The target is a Tll0287-like domain-containing protein from Bacteroidota.

Target sequence: MKRLVMVLFFVALICSCNSKKTLQSYSQLDTTYISRGNAIAKLSFETLSGELQKALQNGGIDSALQYCNLRAYPITDSLSIAHRASIKRVSTKVRNPRNKADELATFMAKGFGIDVSEGTAITPKLVLKDDSVLFFKPIITQPLCLTCHGTPGKEVAFSTDSTIQKLYPRDKAVGYKNNEVRGVWRIAFKVR

Starting minibinder sequence: QEEEEEEEERRRYNFDEDDDLKEMKRLKKKGKFEEIEELIERMRRAGVPEQMLRNFEIYARLQ

Predicted structure:
Amino acid sequence: MKRLVMVLFFVALICSCNSKKTLQSYSQLDTTYISRGNAIAKLSFETLSGELQKALQNGGIDSALQYCNLRAYPITDSLSIAHRASIKRVSTKVRNPRNKADELATFMAKGFGIDVSEGTAITPKLVLKDDSVLFFKPIITQPLCLTCHGTPGKEVAFSTDSTIQKLYPRDKAVGYKNNEVRGVWRIAFKVR
Amino acid sequence: QEEEEEEEERRRYNFDEDDDLKEMKRLKKKGKFEEIEELIERMRRAGVPEQMLRNFEIYARLQ
């Protein structure tokens, strides 16, 4: 026997001298952070995708690849300010080294990968760490993603791969298959 | 004698992050919370780094 998820989570923190464990349950606070995280991830994805699509239309795949290098961070920085949250997209196989997942985010990505492989329902996850609530949501490849993230010489044209190597000489973000966890949204909210 | 104890420990339990995460998820689905705690304790006895143990503890508490 252990305590309820939300109450036990906070009670366990207060009673950190504690010893007994229960797995948590939902509270109204958790529902609020899930809703905020989903809304932020959706808006961020739509904003980034819209700008990527404009770049693709204006200058093809080469322009789209340059967009990711130059423009993605100003957009996520602006959204982070507007929503009072730290908004990051992180991965274990990165195109830009700045997006490297830490150990916890890597662990979450593995958990989502198991869900995908087993056909289990995929739900965002919340982690209370220090004075923050961390929202994790997987980034799962779709067929269009493979044009730049698939296998060189198959989904990724040689000219595209050449551009990738010029712009991202330490790129590791190729070789993905469709419906694969490529990374996670990591959205941090300070608890006040 | 010390080598025998270390070899016996390796034979009985061999930590693998992916396999143990799958087992954790299976135990969570079945509500077997005492077995989750036992699994984490086995990881600790096997010398798994503290940060990795903390990740498993965090994951055990997820919905």

All structures and effects described here are computed from models of the binding interface, and none is measured.

Trial 1 makes the mutation A60S in the binder's fourth helix, and the variant ranks level with the starting design. Neither alanine nor serine keeps up a contact with the target, so the added hydroxyl has no evident partner there. The starting design remains the current lead.

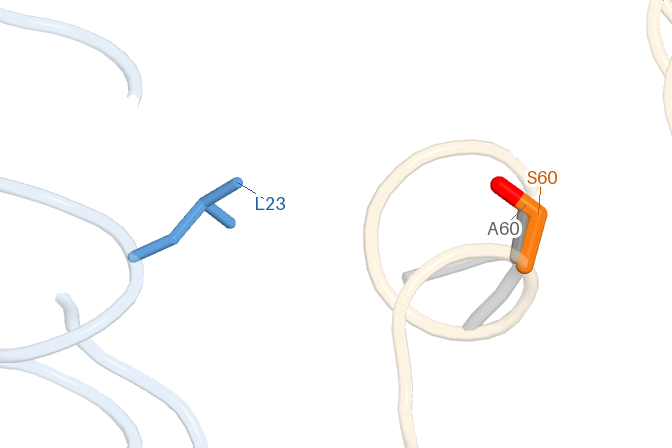
Binder mutation A60S is shown with target L23, with the old side chain in gray, the new one in orange and the target in blue. Throughout, dashed lines are the polar contacts of just the one model drawn; only those that persist from model to model count as bonds in the text.

Trial 2 combines L21W, I36L and Q63W, and the variant scores far below the current lead. The model can no longer place the binder reliably on the target. In the lead, L21 in the binder's second helix rests against target F107, K110 and I114. Binder I36, in the third helix, makes no lasting contact, and the terminal Q63 only grazes target Y26 and K125. A tryptophan may be too bulky for the space around L21, but the three mutations arrive together and none can be singled out. All are dropped.

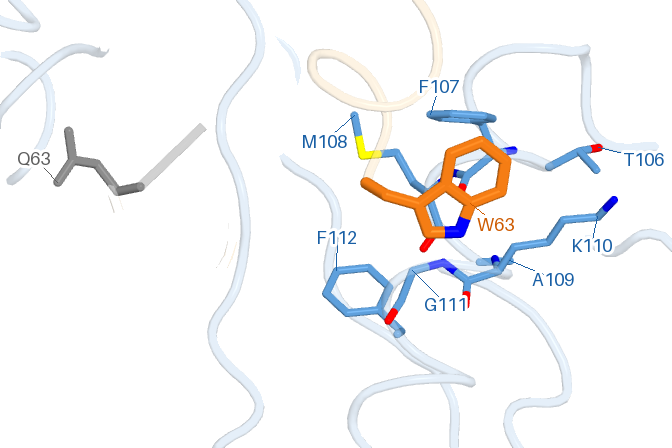
Q63W is shown near target residues T106 to F112, with the variant laid onto the earlier design's pose.

Trial 3 tries F33W in the third helix, with no appreciable change in predicted affinity. Both aromatic side chains stay out of regular contact with the target, so the larger ring adds nothing to the interface. The lead keeps F33.

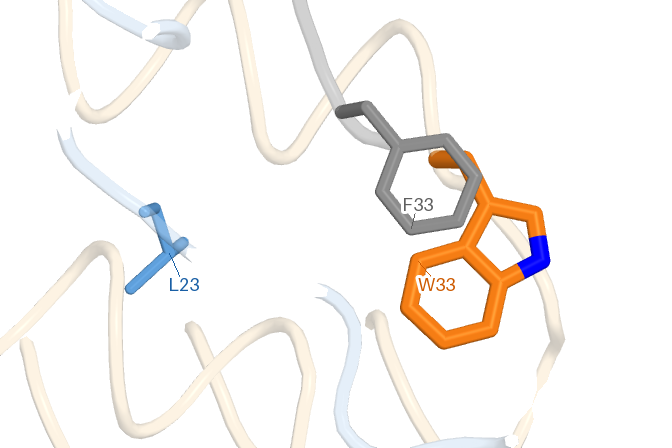
F33W is shown with target L23.

In trial 4, E37L, also in the third helix, ranks worse than the current lead. The glutamate has no stable target contact, whereas the leucine reaches target L23. A new hydrophobic contact would usually look helpful, so the contacts do not explain this result. The mutation is discarded.

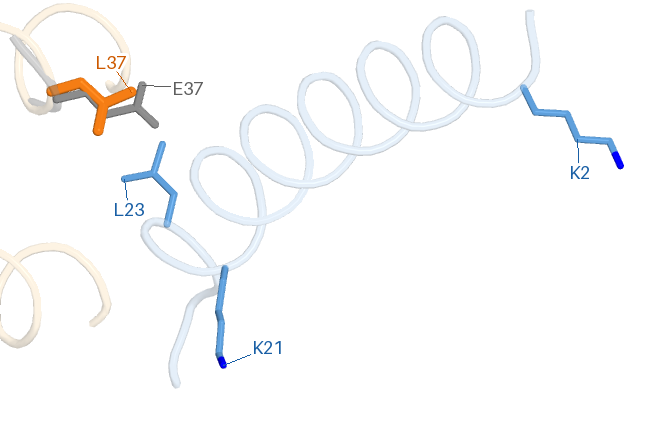
E37L is shown with target K2, K21 and L23.

Trial 5 introduces L21K, and predicted affinity is far lower. The leucine lies against target F107, K110 and I114, and with lysine in its place no dependable binding geometry emerges. The likely reason is that this patch, formed by an aromatic ring, an aliphatic side chain and a lysine's hydrocarbon stem, suits a nonpolar partner. A positive charge would be costly to bury there and would sit close to that of target K110. This mutation stands alone, so it shows how much the design depends on position 21. The leucine stays.

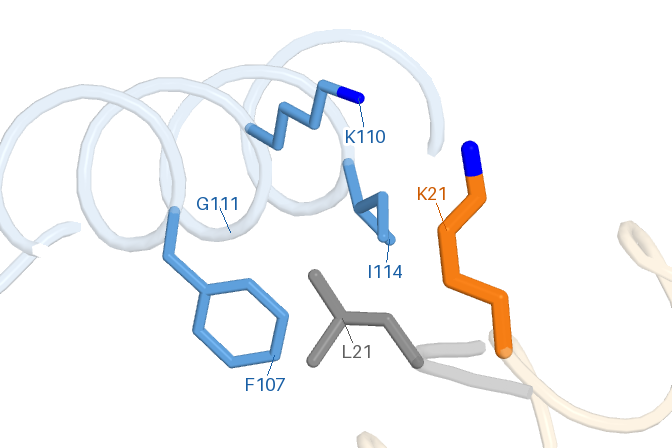
L21K is shown with target F107, K110, G111 and I114, with the variant laid onto the earlier design's pose.

Trial 6 tests E17I in the second helix, and the variant underperforms the current lead in silico. The glutamate touches target F107 and K110 and forms a salt bridge with the latter. Isoleucine still touches both but cannot pair with the charge. The surrounding interface also shifts: binder L21 loses target F107, I58 loses target L104, and Q51 loses target E103, which instead meets binder M52 and accepts a hydrogen bond from N55. The branched, nonpolar side chain may seat the binder less well, though these changes cannot be weighed separately. E17 is retained.

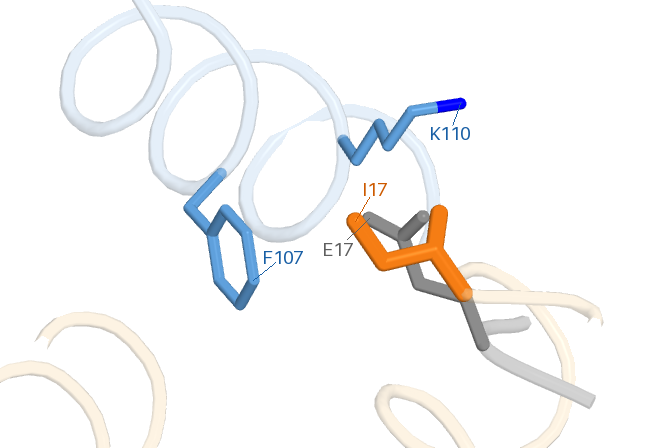
E17I is shown with target F107 and K110.

Trial 7 makes K22R, further along the second helix, and the variant ranks better. The lysine only leans on target I114. Arginine keeps that contact and adds a hydrogen bond to target S117 and a salt bridge with target E118. Although the charge is the same, the guanidinium group reaches farther and can donate hydrogen bonds in several directions, which probably lets it engage these polar residues while its stem still covers I114. The K22R variant becomes the current lead.

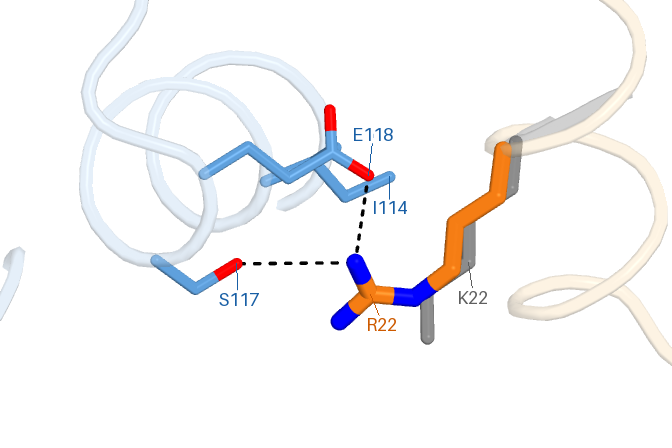
K22R is shown with target I114, S117 and E118.

With Y59E in the fourth helix, trial 8 scores above the current lead. The tyrosine spans target F107, M108 and G111, while the glutamate keeps only F107. Elsewhere, binder K25 comes up against target G111 and binder K29 forms a hydrogen bond with target T120, although I58 loses target L104. One reading is that removing the large ring lets the second helix settle closer to the target. The mutated residue itself touches less of the target, so the benefit may be indirect. Y59E joins K22R in the lead.

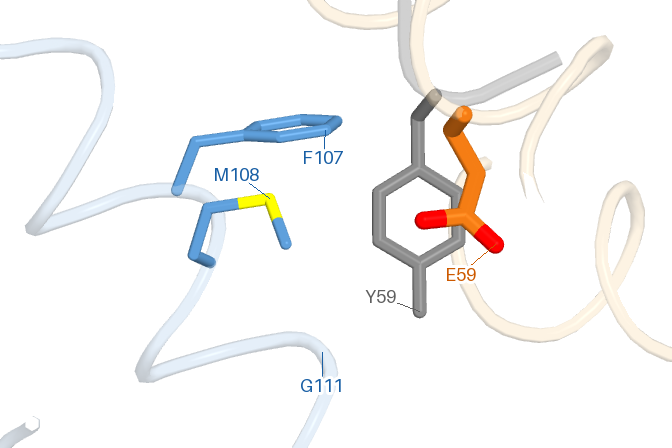
Y59E is shown with target F107, M108 and G111.

Trial 9 places Y13K in the first helix, and predicted affinity is lower. Neither residue holds a contact with the target, and the only loss at the interface is the packing of binder E17 against target K110. The tyrosine may help position the start of the second helix, but the contacts leave the cause uncertain. The lead keeps Y13.

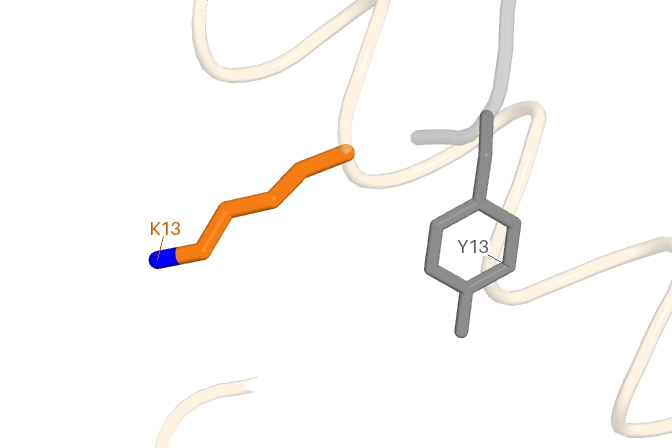
Y13K is shown with the old binder laid onto the new pose, and no target residue is close enough to be drawn.

Trial 10 brings together D18Q, R22W and K25N, all in the second helix, and the variant ranks far worse. Its placement on the target becomes too uncertain to read contacts from. In the lead, binder D18 brushes target K110 and I114, R22 engages target I114, S117 and E118, and K25 lies along target G111 and I114 while pairing with D115. The mutations remove all three charges, including those that face target D115 and E118. Losing this charge complementarity is a plausible cause, as is the bulk of tryptophan, but the share of each mutation is unknown. None is carried forward.

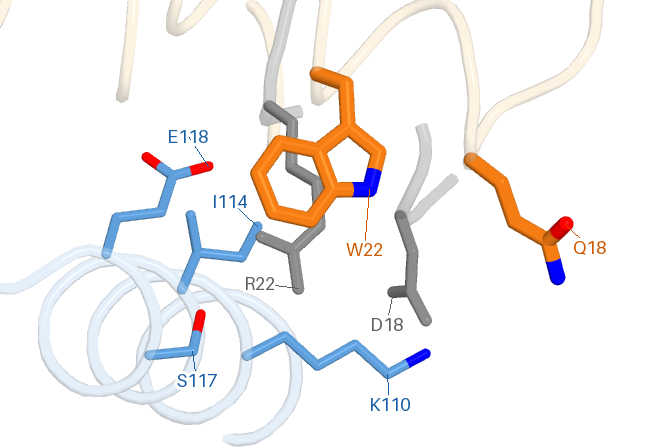
D18Q and R22W are shown with target K110, I114, S117 and E118, with the variant laid onto the earlier design's pose.

In trial 11, N55L in the fourth helix scores about the same as the current lead. The asparagine touches target F107, and the leucine extends this to E103 and L104, a reasonable match for a largely nonpolar surface. Binder D18 also regains a salt bridge with target K110 that it has in the starting design, but binder M52 loses F107. The gains and the loss may offset each other, and the lead is unchanged.

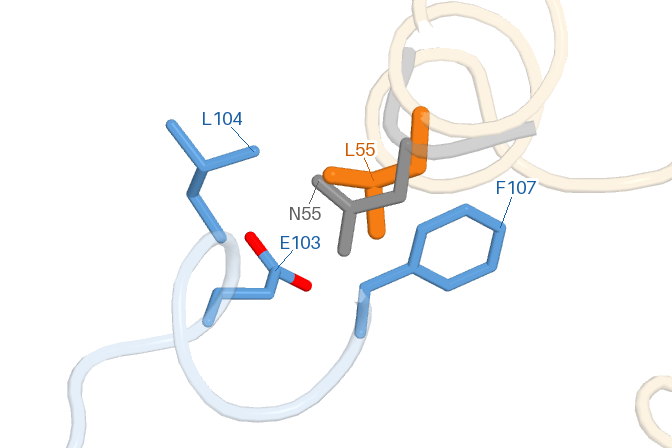
N55L is shown with target E103, L104 and F107.

Trial 12 combines K29R, N55L and Q63P, and the variant outperforms the current lead in silico. At position 29 in the second helix, arginine keeps the lysine's packing against target T120 and trades the hydrogen bond there for a salt bridge with target E118. L55 again covers target E103, L104 and F107. At the C-terminus, where glutamine only skims target K125, proline nestles against target Q28 and K125, and a backbone hydrogen bond forms with K125. Proline's restricted backbone may help hold the tail in place.

Elsewhere, binder D18 pairs with target K110, and binder Q51 and R54 form hydrogen bonds with target E103 and the backbone of target L23, respectively. Since N55L alone is neutral, the gain probably involves one or both of the other mutations, possibly in concert with it. All three enter the lead.

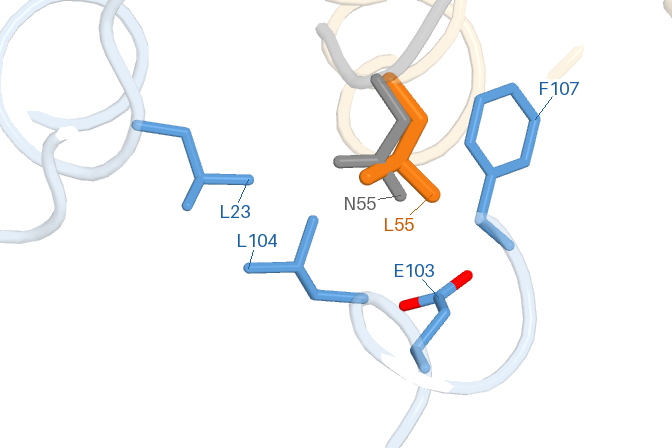
N55L is shown with target L23, E103, L104 and F107, with the old binder laid onto the new pose.

Trial 13 makes E17Q, and predicted affinity is essentially unchanged. Glutamine gives up the salt bridge with target K110 and makes only glancing contact with F107 and K110. That salt bridge therefore looks dispensable in this design, perhaps because binder D18 can also pair with K110. Taken with E17I, the result suggests that polarity or shape matters more here than charge, although the two mutations are made in different leads. E17 stays.

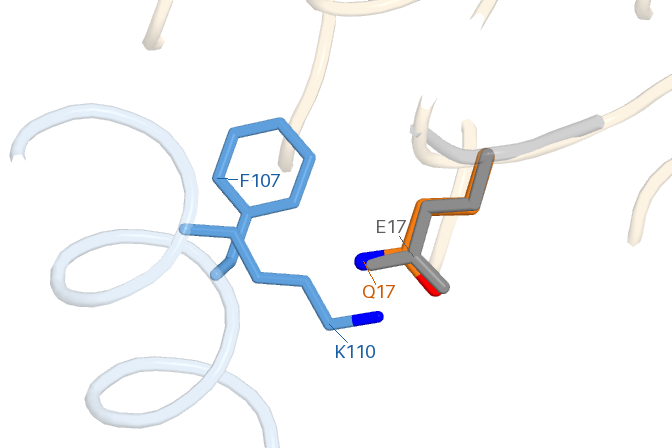
E17Q is shown with target F107 and K110.

R29H, in trial 14, ranks on a par with the current lead. The shorter histidine loses the salt bridge with target E118 and hardly reaches T120, and binder R54 loses its contacts with target L23. These interactions apparently contribute little, possibly because binder R22 already pairs with E118. This makes K29R a less likely source of the gain in trial 12, without proving that Q63P is responsible. The lead keeps R29.

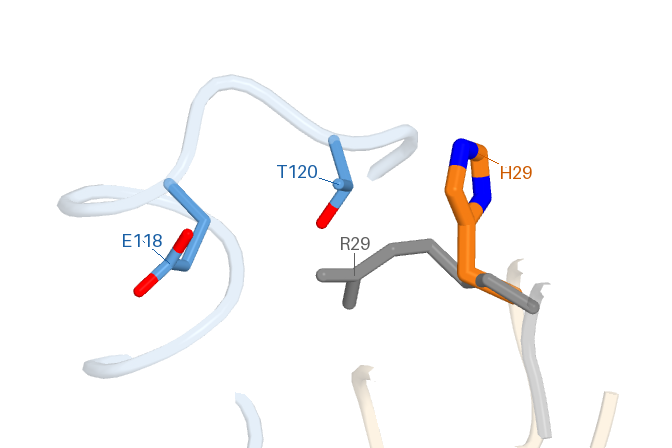
R29H is shown with target E118 and T120.

Trial 15 tries R61N in the fourth helix, and the variant scores neither above nor below the current lead. Asparagine, like arginine, sits against target S25 and forms a hydrogen bond with it, so the site seems to need neither length nor charge. Binder I58 picks up target L23, while binder Q51 loses its contacts with target E103. The mutation is not adopted.

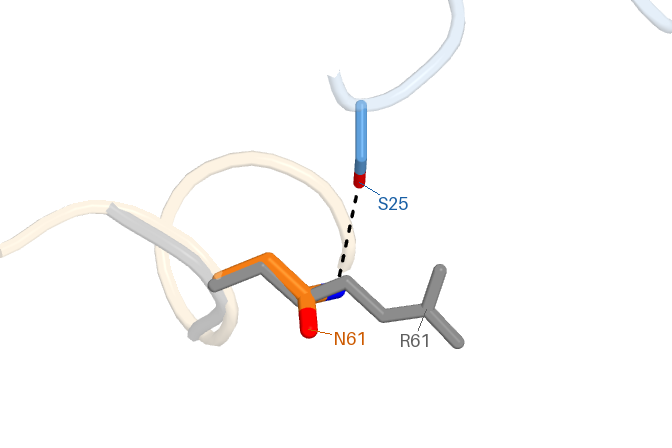
R61N is shown with target S25.

The best design overall is the one from trial 12, carrying K22R, K29R, N55L, Y59E and Q63P. It ranks far better than the starting design, and its interface is predicted with confidence.

Final sequence: QEEEEEEEERRRYNFDEDDDLREMKRLKRKGKFEEIEELIERMRRAGVPEQMLRLFEIEARLP

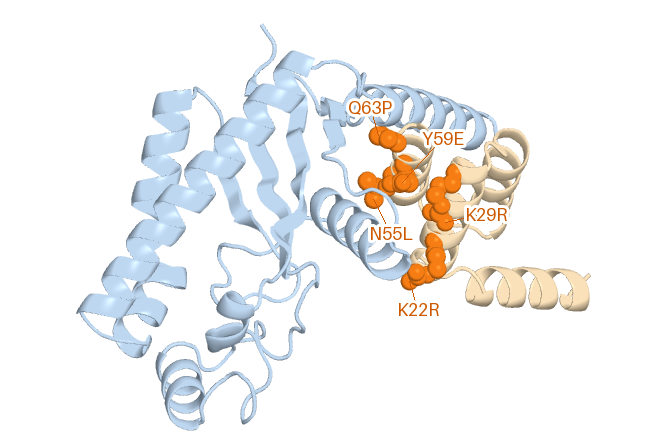
The whole final complex is shown with the target in pale blue, the binder in pale orange and the side chains that differ from the start as orange spheres.

For this target, the predictions favor a binder that lays its second and fourth helices against the target helix running from E103 to E118. The center of the interface is nonpolar: binder L21 meets target F107, K110 and I114, and binder M52, L55 and F56 also gather on F107. Leucine is the preferred residue among those tried at position 21, whereas position 55 accepts leucine or asparagine. At position 59, glutamate is favored over the bulkier tyrosine.

Around that center, the models favor positive side chains facing target D115 and E118. Arginine at binder position 22 has the clearest support, with K25 and R26 forming further salt bridges, while position 29 also tolerates histidine. Near target K110, binder position 17 suits a polar residue, charged or not, alongside D18. Position 61 appears to need only a hydrogen-bonding partner for target S25. Binder L62 and P63 bring the tail against target K125, though the proline is supported only as part of a combination.

The predictions argue against lysine at binder position 21, isoleucine at 17, and neutralizing 18, 22 and 25 together. Tryptophan at 21, 22 or 63 calls for caution, although each appears only alongside other mutations. Positions with no lasting target contact offer no predicted gain in these trials: the mutations at 33 and 60 are neutral, and Y13K and E37L both lower predicted affinity.